The target was the bacterial large ribosomal subunit protein bL17.

Target sequence: MIKNTGHRKLGKTGSHRRAMLNNMATSIILHEQVETTVAKAKEVRRVVDNLVTLAKNGQNLQVKDTLKDKVAYKKLFEVLASRYEKRPGGFTRIYRAGKRPGDNAEVAIIKLVD

Starting antibody Fv, with heavy (HC) and light (LC) chains each numbered sequentially: VH: QVQLQESGPGLVKPSETLSLTCTVSGGSVSDDYYDLGWIRQPPGKGLEWIGSIDASRITAYNPSLKSRVTISVDTSKNQFSLKMNSMTAADTAVYYCARERVNVIRRRGITIDKWPDYWGQGTLVTVSS VL: QSALTQPPSVSGAPGQRVAISCTGSSANIEAGALIHWYQQLPRTAPKLLIYGSNKRPSGVPDRFSGSQSGTSASLVITGLQPEDEADYFCQSYYSKRDVHVFGTGTKVTVL

Here is the predicted structure of the unmutated complex.
Amino acid sequence: MIKNTGHRKLGKTGSHRRAMLNNMATSIILHEQVETTVAKAKEVRRVVDNLVTLAKNGQNLQVKDTLKDKVAYKKLFEVLASRYEKRPGGFTRIYRAGKRPGDNAEVAIIKLVD
Amino acid sequence: QVQLQESGPGLVKPSETLSLTCTVSGGSVSDDYYDLGWIRQPPGKGLEWIGSIDASRITAYNPSLKSRVTISVDTSKNQFSLKMNSMTAADTAVYYCARERVNVIRRRGITIDKWPDYWGQGTLVTVSS
Amino acid sequence: QSALTQPPSVSGAPGQRVAISCTGSSANIEAGALIHWYQQLPRTAPKLLIYGSNKRPSGVPDRFSGSQSGTSASLVITGLQPEDEADYFCQSYYSKRDVHVFGTGTKVTVL
């Protein structure tokens, strides 16, 4: 039994949270947008922006540590790195999309910049 | 109620840089529900979108103007600015700043929509020797 | 991005109905994109008149209405009044390129 003061302790561990963020980053690369909570969108933005920066710098091994999906890996290097060649940073946008029923968490769409 | 007011020079010499500022009141330049944009209108002609900037400072520019345009935000003054270099007579126009409503529409998929919902009064910029 | 096509002018007598078309193509209106309309009175800034194809902001009279089918939209003014003499512009947002596209504009003259 996990005890946690001030938290819903049924939340994710550090390794589970990292895996969730990596999977979401993969989806953003593959589909160019994802619907999630505002809080998660802000977290995964950092993962995606870092992946794009690594790809622009040719750092293949560091990308493979985060991005296991072959199609996403190929798209990152072959499409996105070229798309953002002249953009120094900020490769995603977050659009607020209101609150979902039940838990009132604010939903966002995180989308690759065109 | 949000209000936008352009300020800057009304006369610019050819080849020089236009610098305009839009002061926002009754709202915040950092509000995530809105983009901030610049639109111009040559005398007797239609409207041309120049570019926009969001609360995260991501910019989008009209491809025909992109090489000459920079939009920036000063949160401490609640302002955003337009710089356009290499001005020519063809750039003579009324310049408007605007707030753009950003909306997510969810039906059977996700659609992002944007439209200017509030405009400044406009400032005429004449490019002349 | 090419402009959305509007007739250069329309006219009507007070009390009559006028319609303004706004026509695009798949090149400048995305599937599912909505058309917005602006009124520009002489020597003033544009003002939002219709958004989301057919919605009126607070303060816009119900004699103004909008409709849309695919890449074609229409603004209708019923009960035309002298103060409706203005330029009218349509606009769409093309999300794949993150650009705004305006119509060519229509001058409404009240006879």

None of these binders was made or assayed; all structures and effects on binding are computed predictions.

## Mutant 1

HC D32Y with LC K96Y left the predicted stability of the complex about the same. HC Asp32 had formed a salt bridge with target Arg96. Tyrosine kept only the packing there, but also lay against target Lys42 and Ile94 and hydrogen-bonded to Arg45, perhaps compensating. LC position 96 grazed target Asp114 either way, and HC Lys114 lost its packing against target Tyr95. The starting design remained the parent, the best design so far.

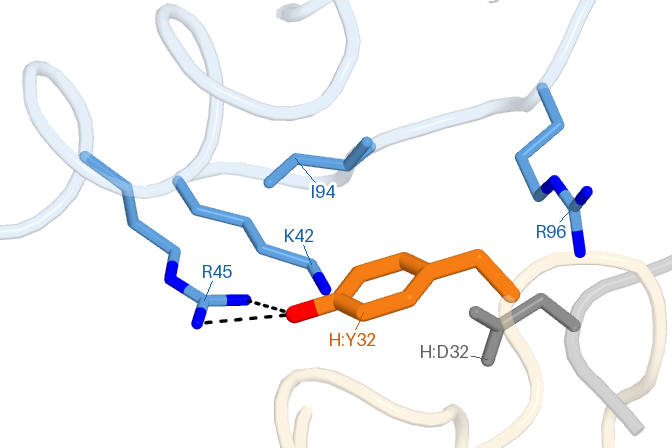
HC D32Y near target Lys42, Arg45, Ile94 and Arg96, with the old side chain gray, the new one orange and target residues blue. In every panel, a dashed line is a polar contact in that particular model; the text goes by what most predictions agree on, which may be fewer bonds.

## Mutant 2

Pairing HC S56D with HC I58T was predicted to be neutral, so neither was kept. HC Asp56 turned a hydrogen bond with target Arg45 into a salt bridge, while the smaller HC Thr58 retained target Arg93 but lost Gly90 and Val113. Gain and loss may have cancelled.

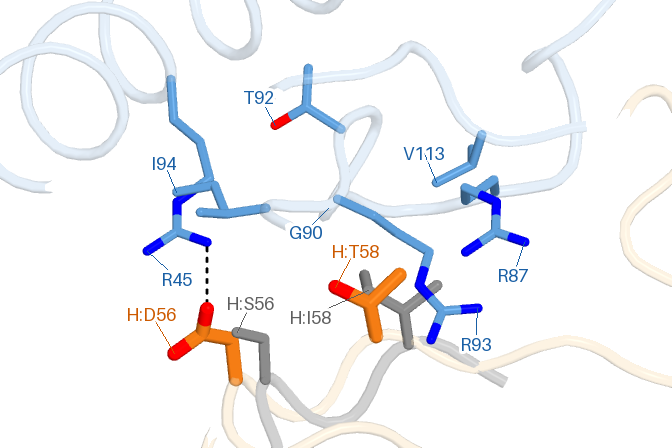
HC S56D and I58T with target residues including Arg45, Gly90, Arg93 and Val113.

## Mutant 3

HC D35R and HC V104T were predicted to destabilize the complex greatly. No reliable pose emerged, so any explanation rests on the parent. There, HC Asp35 paired with target Arg93, which an arginine would probably repel. HC Val104 lay against target Ala97 and Ile109, a nonpolar patch less suited to threonine's hydroxyl. Both mutations were discarded.

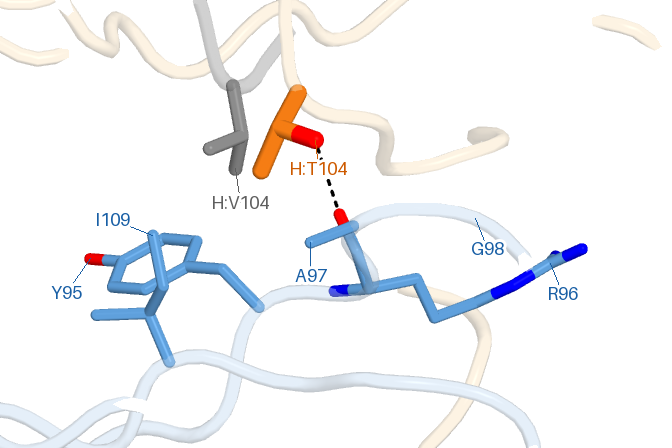
HC V104T with target residues including Tyr95, Ala97 and Ile109.

## Mutant 4

HC V102I with HC D113Q, both in CDR-H3, was predicted to stabilize the complex greatly and became the parent. HC Ile102 rested against target Tyr95 as valine had, and HC position 113 made no steady target contact before or after. HC Lys114 gained a hydrogen bond to target Tyr95. The loop may have settled better around that ring, but the contacts neither fully explained so large a gain nor singled out one mutation.

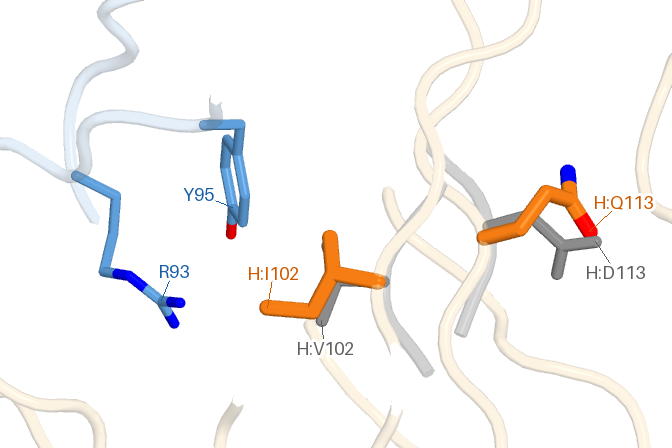
HC V102I and D113Q with target Arg93 and Tyr95.

## Mutant 5

For HC D54Y with LC S95G, predicted stability hardly moved, and the parent stayed. HC Tyr54 preserved aspartate's packing against target Arg93 without its salt bridge, while LC position 95 remained peripheral. Hydrogen bonds to target Glu106 and Arg45 also disappeared, though HC Arg106 gained packing against target Val107. The contacts did not explain why the losses cost so little.

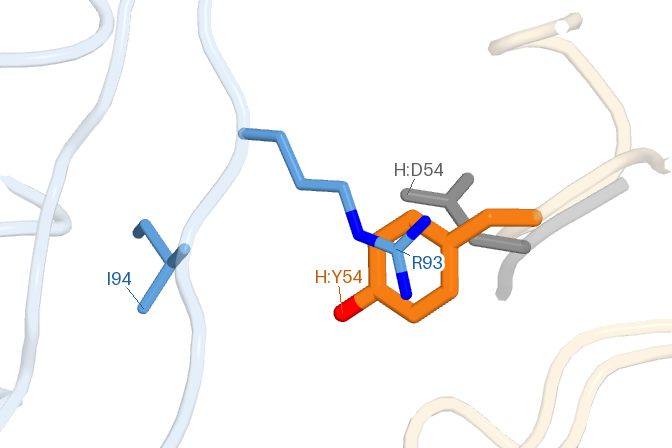
HC D54Y beside target Arg93 and Ile94.

## Mutant 6

HC Y33H plus LC S95L was predicted neither to stabilize nor to destabilize the complex, and was set aside. Histidine kept a ring against target Arg96 but lost tyrosine's hydrogen bond to target Glu106. Leucine packed against target Lys111, which serine had only brushed, possibly offsetting that loss.

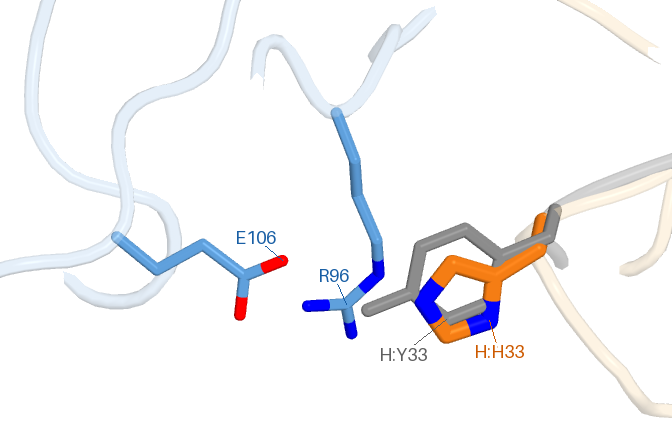
HC Y33H beside target Arg96 and Glu106.

## Mutant 7

HC D32L and LC Y93F were predicted to destabilize the complex and were dropped. Leucine gave up the salt bridge to target Arg96 without the extra contacts tyrosine had made there. LC Phe93 lost a faint contact with target Tyr95. Elsewhere, target Arg93 gained backbone hydrogen bonds but lost its salt bridge with HC Asp35. The two missing charge pairs were a plausible cause.

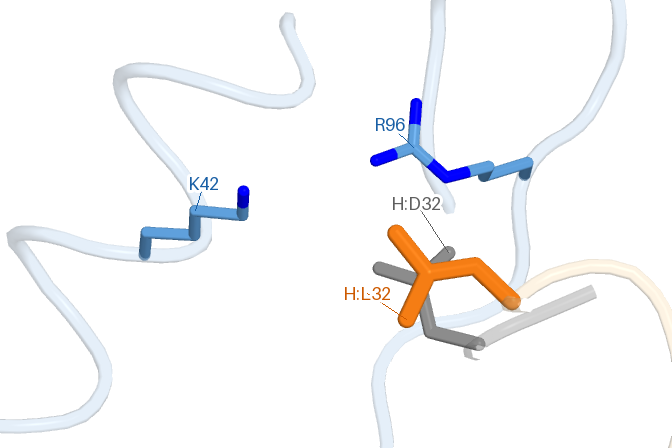
HC D32L with target Lys42 and Arg96.

## Mutant 8

Combining the reversion HC I102V with HC K114Y was predicted to destabilize the complex severely, and the parent was retained. The mutant had no dependable pose. In the parent, both residues pressed against target Tyr95, and the lysine also hydrogen-bonded to it, despite lying near the like-charged target Arg93. Valine had supported a pose in the starting design, casting suspicion on the bulky tyrosine, although the reversion may have contributed.

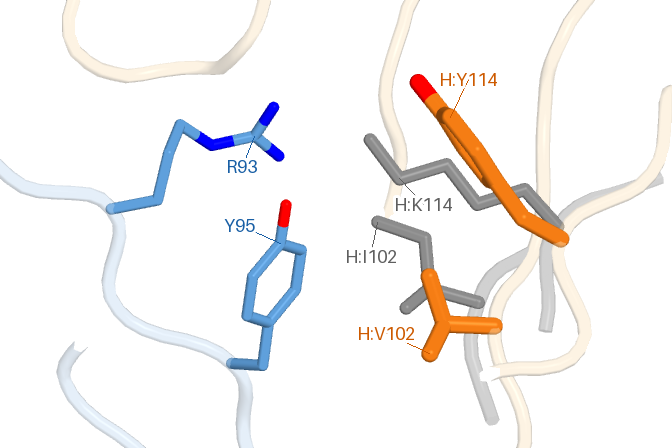
HC I102V and K114Y, laid onto the parent's pose, with target Arg93 and Tyr95.

## Mutant 9

HC Y33F with HC I58G brought a large predicted destabilization and was rejected. This mutant could not be placed with confidence either. Phenylalanine lacked the hydroxyl that had bonded to target Glu106, but mutant 6 had tolerated losing that bond. Glycine was therefore the likelier suspect: it removed the side chain covering target Gly90 and Arg93 and may have loosened CDR-H2.

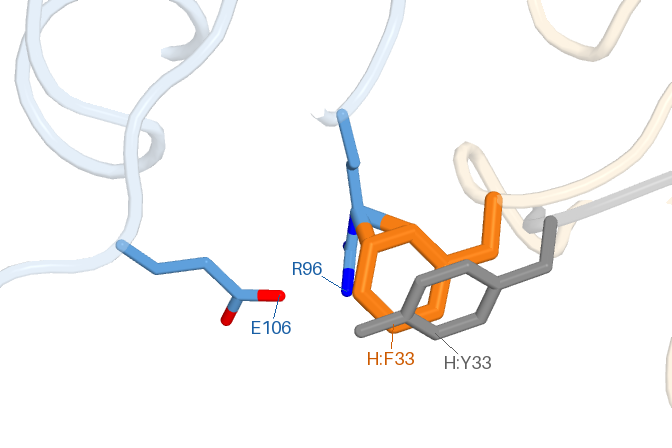
HC Y33F with target Arg96 and Glu106.

## Mutant 10

Together, HC I58M and HC T59S were predicted to destabilize the complex, so the parent stood. Methionine reached beyond target Gly90 and Arg93 to Phe91 and Val113, but serine lost threonine's backbone hydrogen bond to target Arg87. Wider packing may not have repaid that loss or the cost of ordering a flexible methionine.

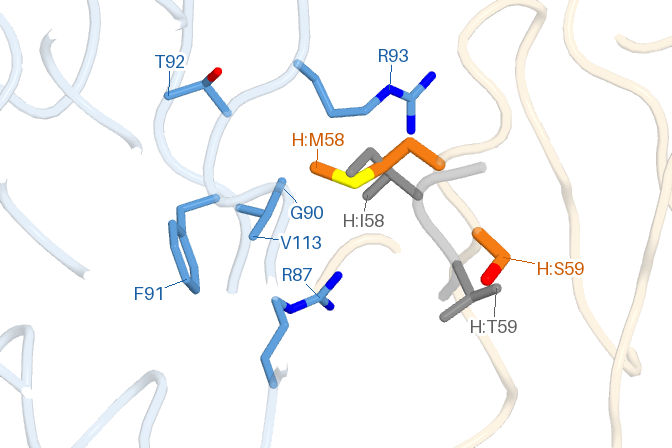
HC I58M and T59S with target residues including Arg87, Gly90, Phe91, Arg93 and Val113.

## Mutant 11

HC T59I and HC R106S were predicted to destabilize the complex strongly, and neither was carried forward. HC Arg106 had formed a salt bridge with target Glu35 and a hydrogen bond to the backbone of target Ala97; the short serine scarcely reached Glu35. HC Ile59 also lost the backbone bond to target Arg87. Losing anchors in two loops at once probably accounted for the drop.

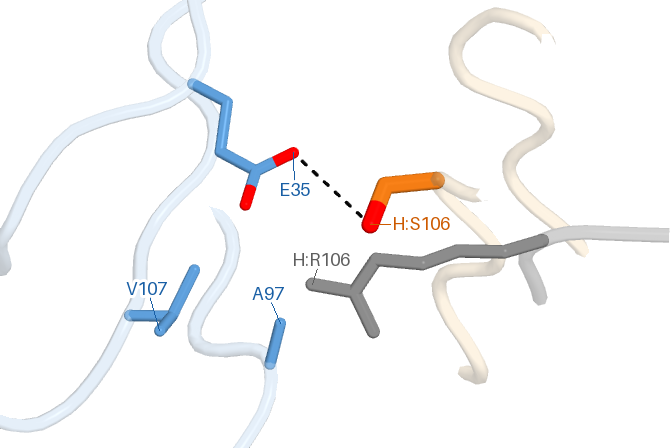
HC R106S with target Glu35, Ala97 and Val107.

## Mutant 12

HC D54G with LC R97F made no appreciable difference to predicted stability and was not adopted. Glycine surrendered the salt bridge and most contact with target Arg93, while LC position 97 still only skimmed target Asp114. As in mutant 5, HC Asp54 appeared dispensable, perhaps because HC Asp35 also paired with that arginine.

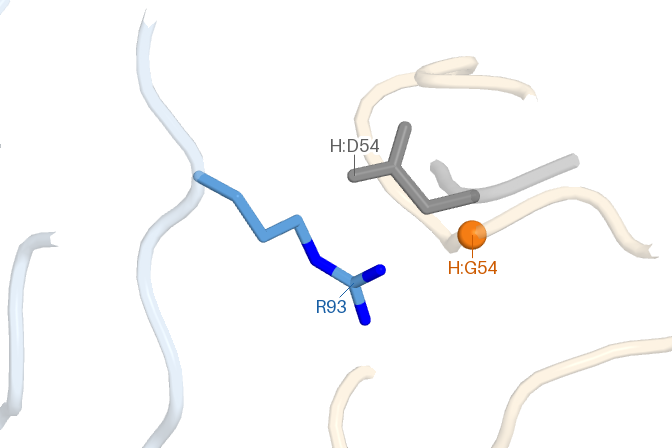
HC D54G beside target Arg93.

## Mutant 13

HC S56D with HC R106Y was predicted to stabilize the complex, giving a new parent. HC Asp56 again replaced a hydrogen bond to target Arg45 with a salt bridge. HC Tyr106 lost arginine's salt bridge and backbone bond but, unlike serine, held target Glu35 through packing and a hydrogen bond. Reaching that glutamate thus seemed to matter more than carrying a positive charge. Neither mutation was tried alone, so the credit could not be divided.

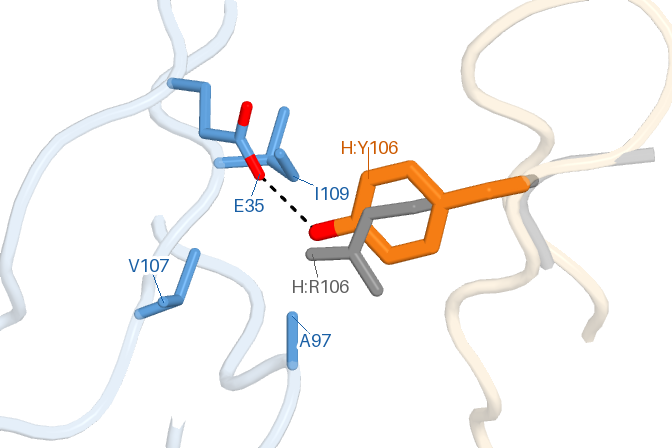
HC R106Y with target Glu35, Ala97, Val107 and Ile109.

## Mutant 14

HC D32E and HC A60L were predicted to stabilize the complex further, and both were kept. The longer glutamate formed salt bridges with target Lys42 as well as Arg96. Leucine met target Val113, where alanine had made no lasting contact. LC Asp98 also gained bonds to target Lys111 and the backbone of Asp114. Both charge pairing and nonpolar packing may have helped.

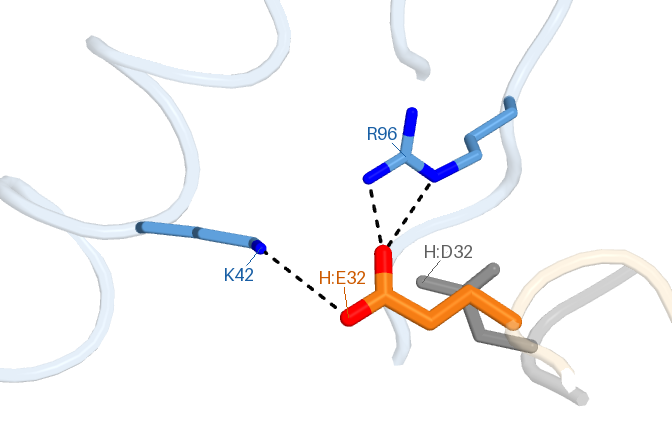
HC D32E with target Lys42 and Arg96.

## What the predictions favored

Mutant 14 was the best design, with a complex predicted to be far more stable than the starting one. It carried HC D32E, S56D, A60L, V102I, R106Y and D113Q, with the LC unchanged.

Final sequence: VH: QVQLQESGPGLVKPSETLSLTCTVSGGSVSDEYYDLGWIRQPPGKGLEWIGSIDADRITLYNPSLKSRVTISVDTSKNQFSLKMNSMTAADTAVYYCARERINVIYRRGITIQKWPDYWGQGTLVTVSS VL: QSALTQPPSVSGAPGQRVAISCTGSSANIEAGALIHWYQQLPRTAPKLLIYGSNKRPSGVPDRFSGSQSGTSASLVITGLQPEDEADYFCQSYYSKRDVHVFGTGTKVTVL

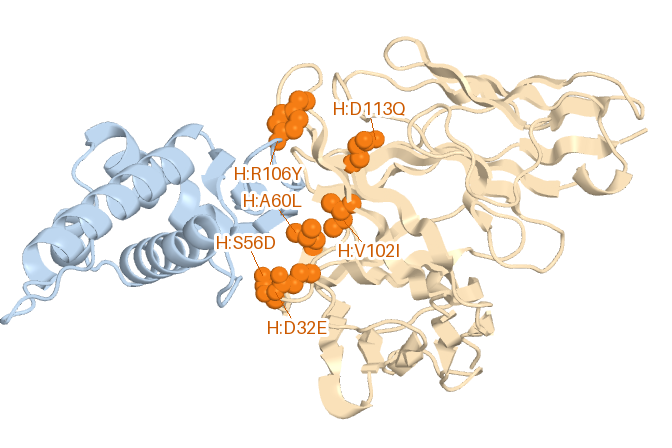
The final complex, with the target pale blue, the binder pale orange and side chains that differ from the start as orange spheres.

The predictions favored acidic side chains facing the target's basic residues: HC Glu32 at Lys42 and Arg96, HC Asp35 at Arg93, HC Asp56 at Arg45, and LC Asp98 at Lys111. They also favored branched nonpolar side chains, with HC Ile102 and Ile112 on target Tyr95, HC Val104 and Ile110 on target Ile109, HC Ile58 on target Gly90 and Arg93, and HC Leu60 on target Val113. Long hydrogen-bonding side chains at HC positions 106 and 114 held target Glu35 and Tyr95, respectively, while HC position 54 was permissive.

Because mutations came in pairs, the cautions remained inferences. The predictions argued against a positive charge at HC 35, removing the acid at HC 32 without replacement contacts, very small residues at HC 58 or 106, an aromatic ring at HC 114, and disturbing the backbone bond between HC Thr59 and target Arg87.